# Antibody changes at the strand and helix surface of HPr

The antibody Fv covered a surface of phosphocarrier protein HPr from Anaerolineaceae that comprised the N-terminal strand, a neighbouring strand, nearby loops and the C-terminal helix and tail. Every complex described here was a computed model, and every binding outcome was a prediction from those models rather than a measurement.

Target sequence: MKELNIYLNNQSGLHARPAKNFVNFVKEYSSDIAVLHGGKKANGKSLISILTLGVESGSTIKIEITGEDEEAAFSSLKESIEKGLLGE

Starting antibody: VH: EVQLVQSGAEVKKPGESLKISCRGSGYSFTSNTVGWVRQMPGKGLEWMGIIKLNFGDTRYSPSFQGQVTISADKSINTAYLQWSSLKASDTAMYYCARSSHIQVGPGALYEYWGQGTLVTVSS VL: DIQMTQSPSSLSASVGDRVTITCRASQSIGKALNWYQQKPGKTPKLLIYAASTLQSGVPSRFSGSGSGTDFTLTISSLQPEDFATYYCQQVYGNSPVSFGQGTKVEIK

Modelled complex:
């Protein structure tokens, strides 16, 4: 299992377009993707699950990545977030 | 244990060049962003800019754009802050800082701070 | 760019007092606000992030509140080691980072 800790300081948090971009990105990987916020856990490949978390701008989230391609998913997701996957 | 060790204090004259360093140890490369913060004598904290160690990408505060250069050597987990020509007004404490979190913009949660490098520029 | 204004710039207080420091952003920043403490001659220390989340190892007498433009740092019962300068920091979106000008808390 690989973990990413994100300080989600973008303008929209994890709503609308950032949420859609995230889901579309992680769906390409076979690994299970979980997003944790405020003691709640969401399926990272489900847009509705992500939106239900209610992640606002300035919040922290943890992403757990588990599976055969977890190293590739971890590295690619980390780089993509750093380059603006979740917007500004 | 995460540590940020900065290069030692500097005493310089106006017009001289200077490059100071911030070396990290004891952490994973989950967060690759190093920020630089200036504190002039008796004054508050000023954000100068950041560098992403893996990519070399920099972002500067508008107040410092063109005034300093931020660079890095990721092979030794080190960030640099440099001046081509120091001014007396550059006299200050300079901190580097890092986060254990990945950030979406230039902003960072500065959980770890170097000890500071005192730069004194006087005639 | 986002300007951060702290109030007051300084205050005098006694051990045991409740201390309140405010920080106002020039535009909405959601919860993208952190608080730092700096004792004389020392490096800054993170106290609170995401407006209200207490950093590990920080005493529970410290708390943060607010969202949008108005934020508050509260020390419920001031201790001798809390005499320091406090800074807010906004980290919103793609905007350049900025700190408030600081609030110096002095012994009365």
């Amino acid at each position: 299992m690989k973990e990413l800790n994100i300080y989600l300081n973008n303008q929209s948090g994890l709503h609308a377009r950032p949420a859609k971009n995230f889901v579309n990105f992680v769906k390409e990987y076979s690994s299970d993707i979980a997003v944790l916020h405020g003691g709640k856990k969401a399926n990272g490949k489900s847009l509705i699950s992500i939106l239900t978390l209610g992640v606002e701008s300035g919040s922290t989230i943890k992403i757990e990545i588990t599976g055969e391609d977890e190293e590739a998913a971890f590295s690619s997701l980390k780089e993509s977030i750093e380059k603006g996957l979740l917007g500004e | 244990e995460v540590q940020l060790v900065q290069s030692g204090a500097e005493v310089k004259k106006p017009g001289e060049s200077l490059k100071i360093s911030c070396r990290g140890s004891g952490y994973s490369f989950t967060s690759n962003t190093v920020g630089w913060v200036r504190q002039m004598p008796g004054k508050g904290l000023e954000w100068m800019g950041i560098i992403k160690l893996n990519f070399g990408d920099t972002r500067y505060s508008p107040s410092f754009q063109g005034q300093v250069t931020i660079s890095a050597d990721k092979s030794i987990n080190t960030a640099y802050l440099q001046w081509s020509s120091l001014k007396a007004s550059d006299t200050a404490m300079y901190y580097c800082a890092r986060s254990s979190h990945i950030q979406v913009g230039p902003g960072a949660l500065y959980e770890y701070w170097g000890q500071g490098t005192l730069v004194t520029v006087s005639s | 760019d986002i300007q951060m204004t702290q109030s007051p710039s300084s205050l005098s207080a006694s051990v045991g007092d409740r201390v309140t420091i405010t920080c106002r952003a020039s535009q909405s920043i959601g919860k993208a606000l952190n608080w730092y403490q700096q004792k004389p001659g020392k490096t800054p220390k993170l106290l609170i992030y995401a407006a209200s989340t207490l950093q590990s190892g920080v005493p529970s007498r410290f708390s943060g509140s607010g969202s949008g433009t108005d934020f508050t740092l509260t020390i419920s019962s001031l201790q001798p080691e809390d005499f320091a300068t406090y800074y807010c920091q906004q980290v919103y979106g793609n905007s350049p980072v900025s700190f408030g000008q600081g609030t110096k808390v002095e012994i009365k």

Numbering runs sequentially along each chain instead of following an antibody scheme. Antibody residues are marked heavy or light, and the other residues belong to HPr.

In the starting model, CDR-H3 lay along the N-terminal strand, where heavy Ile102 formed backbone hydrogen bonds with target Asn5 and Tyr7. Both antibody chains surrounded the Tyr7 side chain, CDR-L3 bonded to target Asn9, and heavy Phe55 rested on the helix. Each design was compared with the parent sequence, meaning the best one found up to that point.

## 1. Heavy Ile102 to Leu and light Gly30 to Tyr

Changing heavy Ile102 to Leu and light Gly30 to Tyr was predicted to boost binding, and both changes entered the parent sequence. In CDR-H3, leucine kept the backbone bonds and the packing against target Ile6, Lys78 and Glu82, while also reaching Leu4 and Ile81. Branching farther from the backbone may have suited this hydrophobic groove between strand and helix. In CDR-L1, tyrosine lay against target Ser57, whereas glycine had made no lasting contact. Neither change was tested alone, so the credit could not be divided.

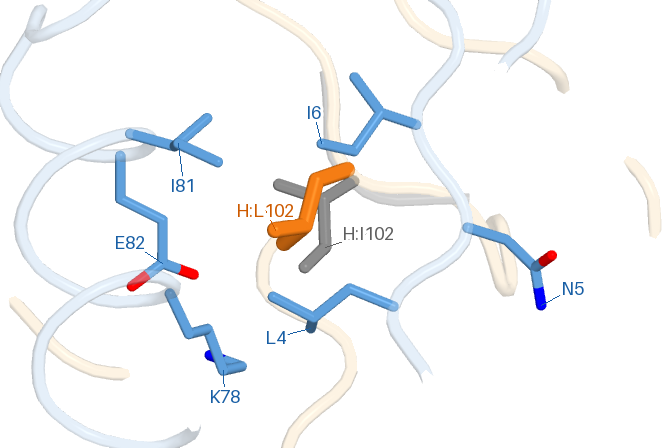
Heavy Ile102 to Leu, with the old side chain gray, the new one orange, and target Leu4, Asn5, Ile6, Lys78, Ile81 and Glu82 blue. Dashes in these pictures mark polar contacts in a single prediction; only those that persist from model to model count as bonds in the text.

## 2. Heavy Asn32 to Leu

With heavy Asn32 changed to Leu, the design scored level with the parent sequence, which was retained. This CDR-H1 asparagine had touched and hydrogen-bonded to target Glu82 on the helix. Leucine has no polar side-chain group and only grazed target Lys78. The bond therefore seemed dispensable in this setting, at least with a replacement of similar size.

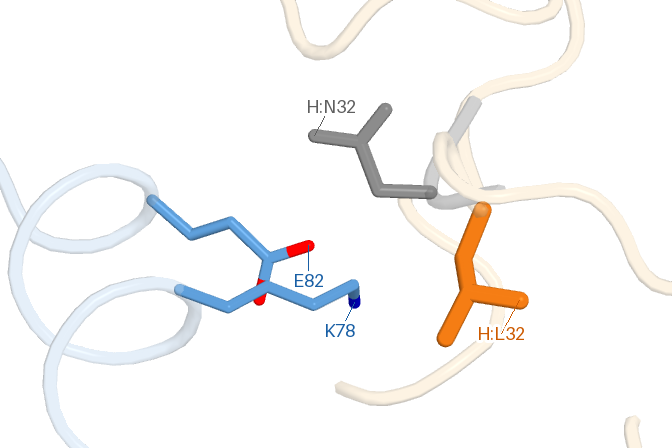
Heavy Asn32 to Leu, beside target Lys78 and Glu82.

## 3. Light Asn34 to Arg

The modelled interaction got much weaker on changing light Asn34 to Arg. At this CDR-L1 position, both residues hydrogen-bonded to target Tyr7 and packed against it, so the local contacts did not explain the drop. Elsewhere, CDR-H3 gained backbone bonds to target Tyr7 and Asn9, while heavy Lys52 and Phe55 lost their contacts with the helix. Fitting a long, charged side chain near the junction of the two chains may have tilted the target away from CDR-H2.

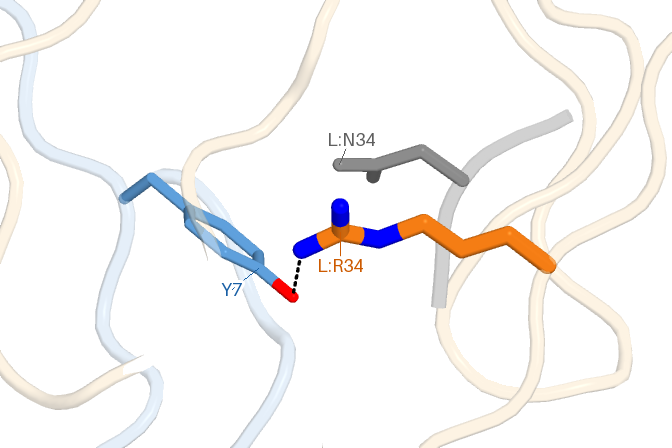
Light Asn34 to Arg, next to target Tyr7.

## 4. Heavy Thr30 to Gln

Changing heavy Thr30 to Gln made the antibody more likely to bind, by the model, and this design became the parent sequence. Threonine in CDR-H1 had offered only a bond from its backbone to target Lys78. Glutamine kept that bond, packed against target Leu4 and hydrogen-bonded to the backbone of Glu3 and Asn5. Its longer reach probably let the amide satisfy exposed backbone groups along the strand edge.

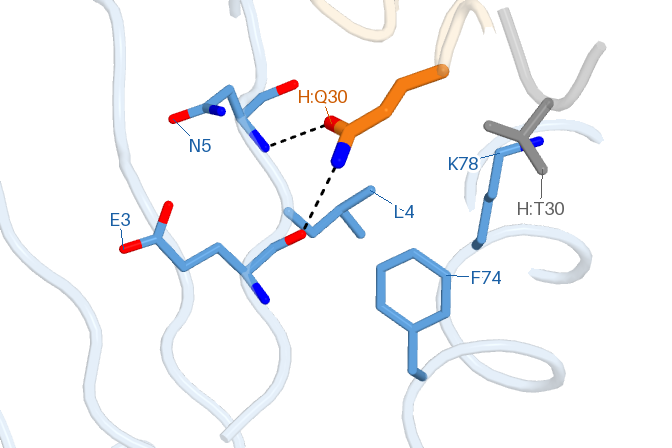
Heavy Thr30 to Gln, with the old antibody laid onto the new pose, near target Glu3, Leu4, Asn5, Phe74 and Lys78.

## 5. Light Tyr30 to Asp

Light Tyr30 to Asp scored below the parent sequence. The ring had rested on target Ser57, but the short, charged aspartate found no consistent partner. Heavy Gln30, Asn32 and Lys52 also lost hydrogen bonds to the helix, although heavy Val104 gained backbone pairing with target Tyr7 and Asn9. The result suggested that the ring was useful, though a penalty for the added charge could not be excluded.

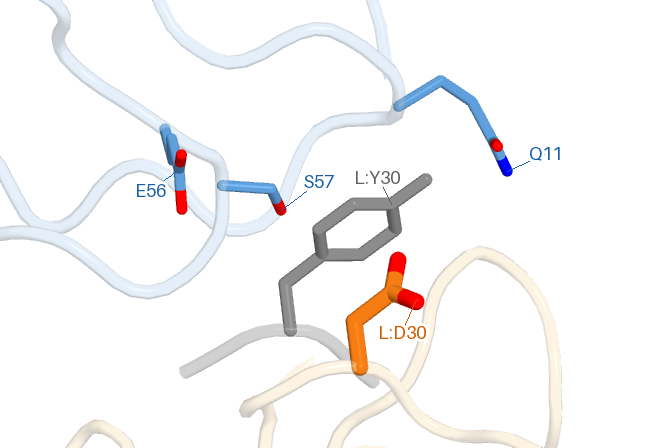
Light Tyr30 to Asp, with target Gln11, Glu56 and Ser57.

## 6. Light Tyr49 to Gln

A framework change, light Tyr49 to Gln, was predicted to diminish binding. Tyrosine had packed against target Thr60 on the neighbouring strand, whereas glutamine merely brushed Tyr7, Gly58 and Thr60. Heavy Val104 again gained backbone pairing as heavy Gln30 and Lys52 lost bonds to the helix. A flexible amide was probably a poor substitute for a broad ring on this surface.

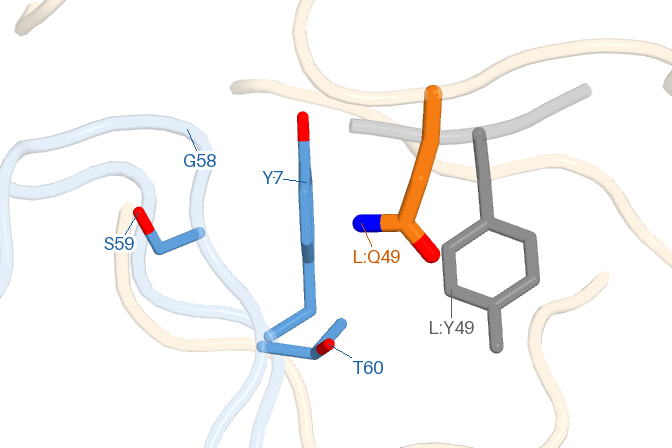
Light Tyr49 to Gln, facing target Tyr7, Gly58, Ser59 and Thr60.

## 7. Heavy Gln30 to Ile and heavy Gly105 to Asn

The design combining heavy Gln30 to Ile with heavy Gly105 to Asn was inferior by the score. Isoleucine kept the backbone bond to target Lys78 but gave up the contacts with Glu3, Leu4 and Asn5. In CDR-H3, asparagine added a bond to the backbone of target Asn9 and touched Glu88, while nearby heavy Gly107 lost its bond to Asn9. Losing the glutamine's hold on the strand was a plausible cause, but the two changes were not separated.

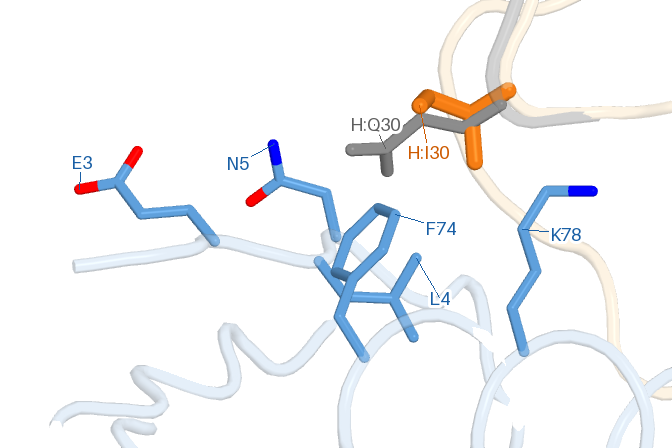
Heavy Gln30 to Ile, alongside target Glu3, Leu4, Asn5, Phe74 and Lys78.

## 8. Heavy Asn32 to Tyr

Heavy Asn32 to Tyr left the antibody far less likely to bind, by the model. The hydrogen bond to target Glu82 disappeared, and tyrosine made no stable contact in its place. Leucine had lost the same bond without a clear cost in an earlier parent sequence, so that loss alone was an unlikely explanation. The larger ring may have been hard to accommodate in CDR-H1, although the contacts did not establish this.

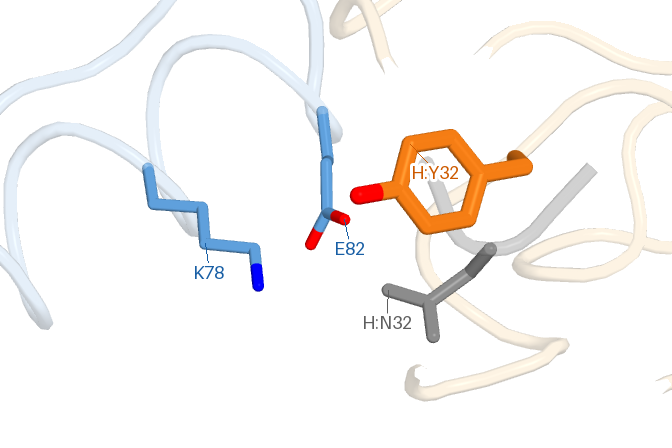
Heavy Asn32 to Tyr, near target Lys78 and Glu82.

## 9. Light Tyr92 to Ile

Changing light Tyr92 to Ile weakened the modelled interaction. This CDR-L3 tyrosine had packed against target Gln11 and Ser57 and hydrogen-bonded to the Gln11 backbone, bridging two loops. Isoleucine made only glancing contact with target Asn9 and Ser57, and light Lys31 lost its contacts with Ser57 and Gly58. The shorter, branched side chain apparently could not span the same gap.

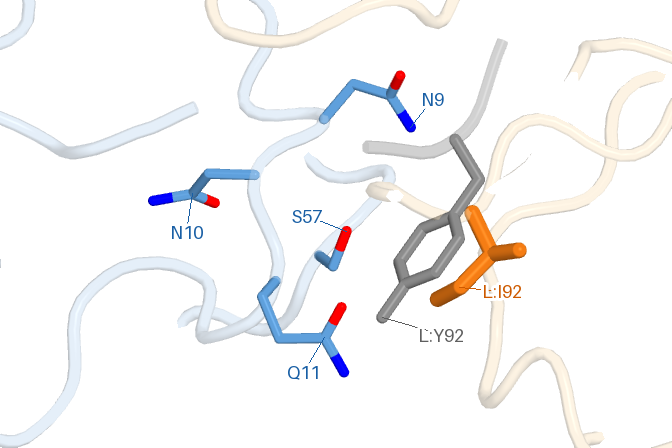
Light Tyr92 to Ile, with target Asn9, Asn10, Gln11 and Ser57.

## 10. Heavy Val104 to Phe and light Leu33 to Ile

Together, heavy Val104 to Phe and light Leu33 to Ile scored below the parent sequence. Valine in CDR-H3 had nestled against target Leu8, Asn10 and Leu86. Phenylalanine lay against Asn9 and Asn10 instead, leaving both leucines, and heavy Gly105 and Gly107 lost their bonds to Asn9. Light Ile33 in CDR-L1 and light Ala50 gained backbone bonds to target Tyr7. The ring may have been too large for the hydrophobic recess, though the light change could also have contributed.

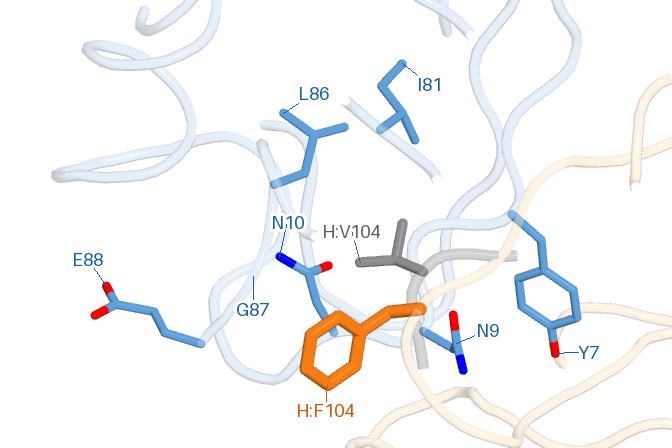
Heavy Val104 to Phe, among target Tyr7, Asn9, Asn10, Ile81, Leu86, Gly87 and Glu88.

## 11. Heavy Phe55 to Asn

Predicted binding diminished when heavy Phe55 was changed to Asn. The CDR-H2 ring had covered target Glu82 and Lys83, while asparagine made no persistent contact. Heavy Gln30 and Lys52 lost bonds to the helix too, and new backbone pairing at heavy Val104 did not compensate. Charged residues have nonpolar stems, which probably gave phenylalanine a useful surface to lie on.

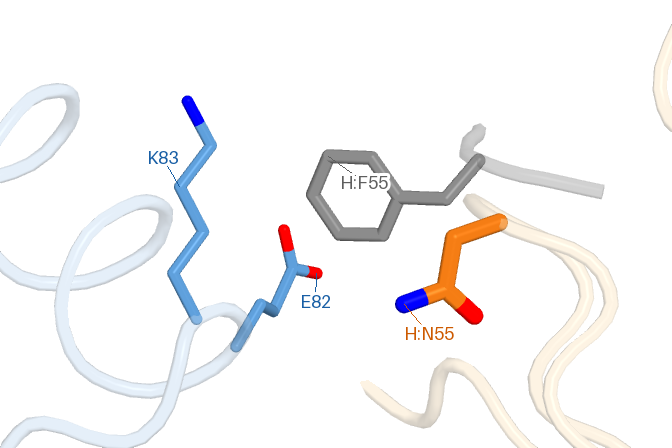
Heavy Phe55 to Asn, opposite target Glu82 and Lys83.

## 12. Light Asn34 to Thr and light Tyr92 to Phe

Pairing light Asn34 to Thr with light Tyr92 to Phe gave a design less likely to bind, by the model. Threonine lost the hydrogen bond to target Tyr7 and scarcely reached it. Phenylalanine preserved the packing against target Gln11 and Ser57 but lacked the hydroxyl needed to bond to the Gln11 backbone. Each change removed a hydrogen bond, and either or both could have mattered.

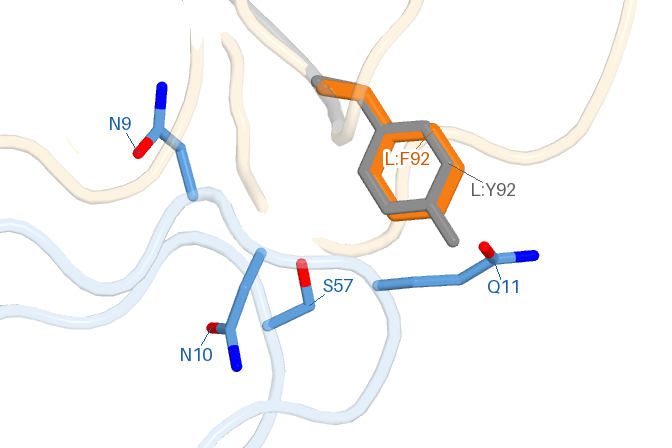
Light Tyr92 to Phe, beside target Asn9, Asn10, Gln11 and Ser57.

## 13. Heavy His101 to Phe

Heavy His101 to Phe was superior by the score and was carried into the parent sequence. In the preceding parent, this CDR-H3 histidine had packed against target Asn5 and Ile6. Phenylalanine kept both contacts and extended to Tyr7 and Thr60, spanning the two strands. Histidine had reached all four in the starting model, so the larger, less polar ring may simply have covered this patch more consistently.

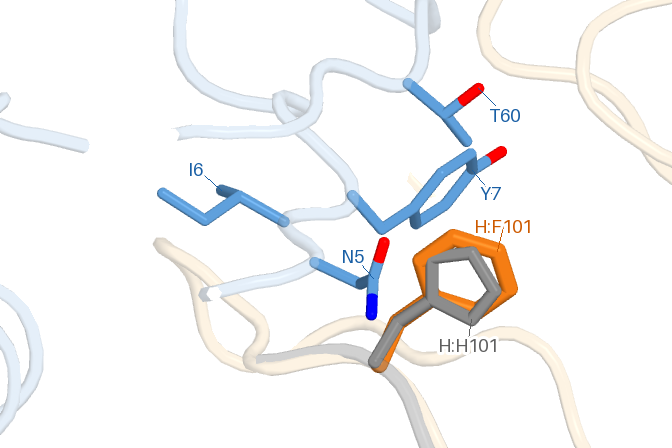
Heavy His101 to Phe, against target Asn5, Ile6, Tyr7 and Thr60.

## 14. Heavy Gln30 to Ser and light Lys31 to Asn

The modelled interaction got weaker with heavy Gln30 to Ser and light Lys31 to Asn. Serine lost the glutamine's hydrogen bonds and only skimmed target Leu4 and Lys78. In CDR-L1, asparagine kept the backbone bond to target Ser57 and the contact with Gly58, but no longer reached Glu56, whose charge may have favored lysine. Both designs that removed heavy Gln30 fell behind, although each carried a second change.

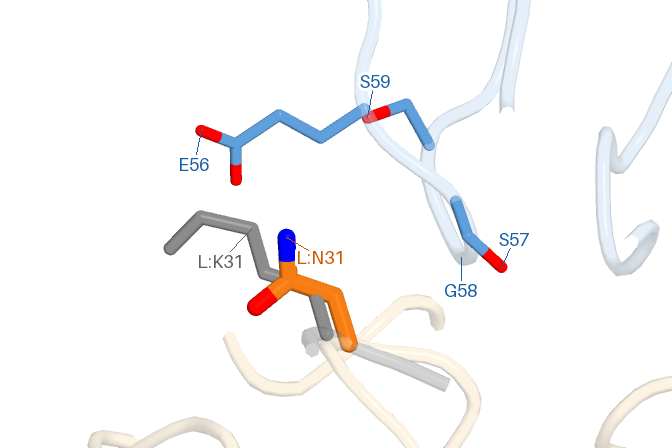
Light Lys31 to Asn, along target Glu56, Ser57, Gly58 and Ser59.

## 15. Light Ala50 to Gln and light Tyr92 to His

Light Ala50 to Gln combined with light Tyr92 to His was predicted to diminish binding. In CDR-L2, glutamine packed against and hydrogen-bonded to target Ser59, which alanine had hardly touched. Histidine, however, lost the tyrosine's bridge between target Gln11 and Ser57, and the CDR-H3 bonds around Asn9 were rearranged. The outcome fitted the other replacements of light Tyr92, but the effect of the glutamine alone remained unknown.

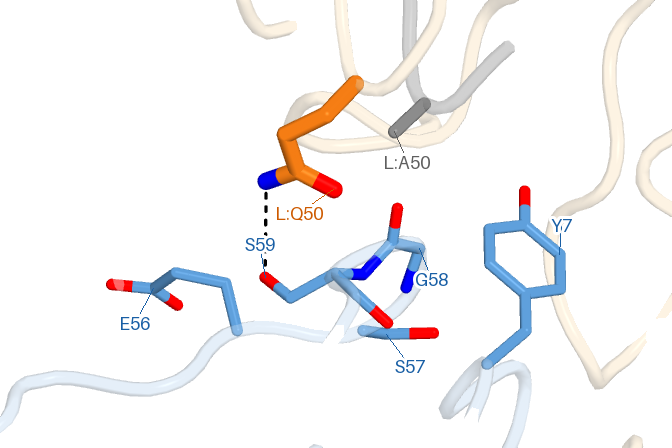
Light Ala50 to Gln, near target Tyr7, Glu56, Ser57, Gly58 and Ser59.

## 16. Light Val91 to Asn

With light Val91 changed to Asn, the design scored below the parent sequence. The new CDR-L3 residue kept valine's packing against target Tyr7 and its backbone bond to Asn9, and added a hydrogen bond to Tyr7. These contacts did not account for the decline. One possibility was that burying an amide cost more in lost hydration than the new bond returned.

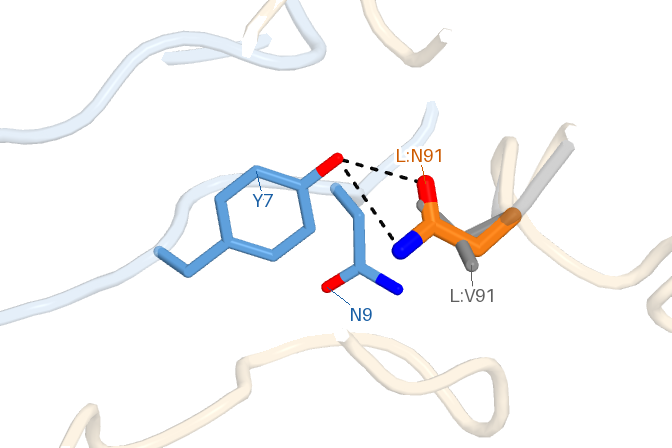
Light Val91 to Asn, next to target Tyr7 and Asn9.

## The best design

Design 13 was the best overall, and its confidently modelled complex scored far above the starting one. It carried heavy Thr30 to Gln, heavy His101 to Phe, heavy Ile102 to Leu and light Gly30 to Tyr.

Final antibody: VH: EVQLVQSGAEVKKPGESLKISCRGSGYSFQSNTVGWVRQMPGKGLEWMGIIKLNFGDTRYSPSFQGQVTISADKSINTAYLQWSSLKASDTAMYYCARSSFLQVGPGALYEYWGQGTLVTVSS VL: DIQMTQSPSSLSASVGDRVTITCRASQSIYKALNWYQQKPGKTPKLLIYAASTLQSGVPSRFSGSGSGTDFTLTISSLQPEDFATYYCQQVYGNSPVSFGQGTKVEIK

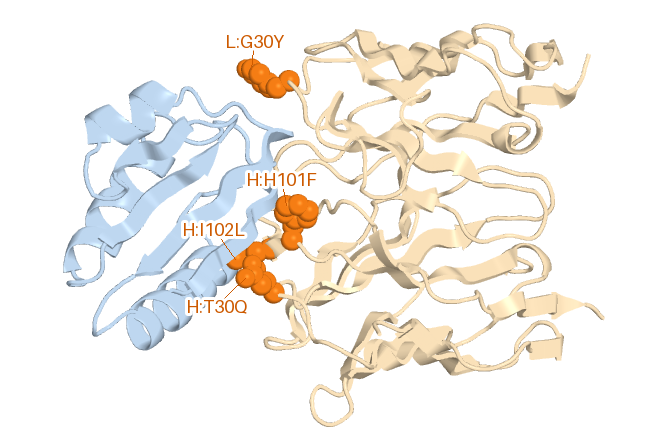
The whole final complex, with HPr pale blue, the antibody pale orange and the side chains that differ from the start as orange spheres.

## What the predictions favored

The predictions favored a binder that followed the backbone of the N-terminal strand and packed closely on either side. Heavy Leu102 paired with target Asn5 and Tyr7 while filling the groove beside the helix, heavy Phe101 laid a nonpolar ring across the strands, and heavy Gln30 extended the hydrogen bonding with a long amide side chain. Around target Tyr7 to Asn10, the preferred residues were compact: nonpolar valines at heavy 104 and light 91, and a hydrogen-bonding asparagine at light 34.

At the rim, the models favored aromatic rings, with heavy Phe55 on the helix, light Tyr49 on target Thr60, light Tyr30 on Ser57, and light Tyr92 between Gln11 and Ser57. The preferences for heavy Leu102, heavy Val104, light Lys31 and the hydroxyl of light Tyr92 rested only on paired changes.

The clearest things to avoid were arginine at light 34 and tyrosine at heavy 32, both large residues in place of asparagine. Exchanging rim aromatics for smaller side chains was also disfavored, and an added hydrogen bond did not by itself ensure better predicted binding.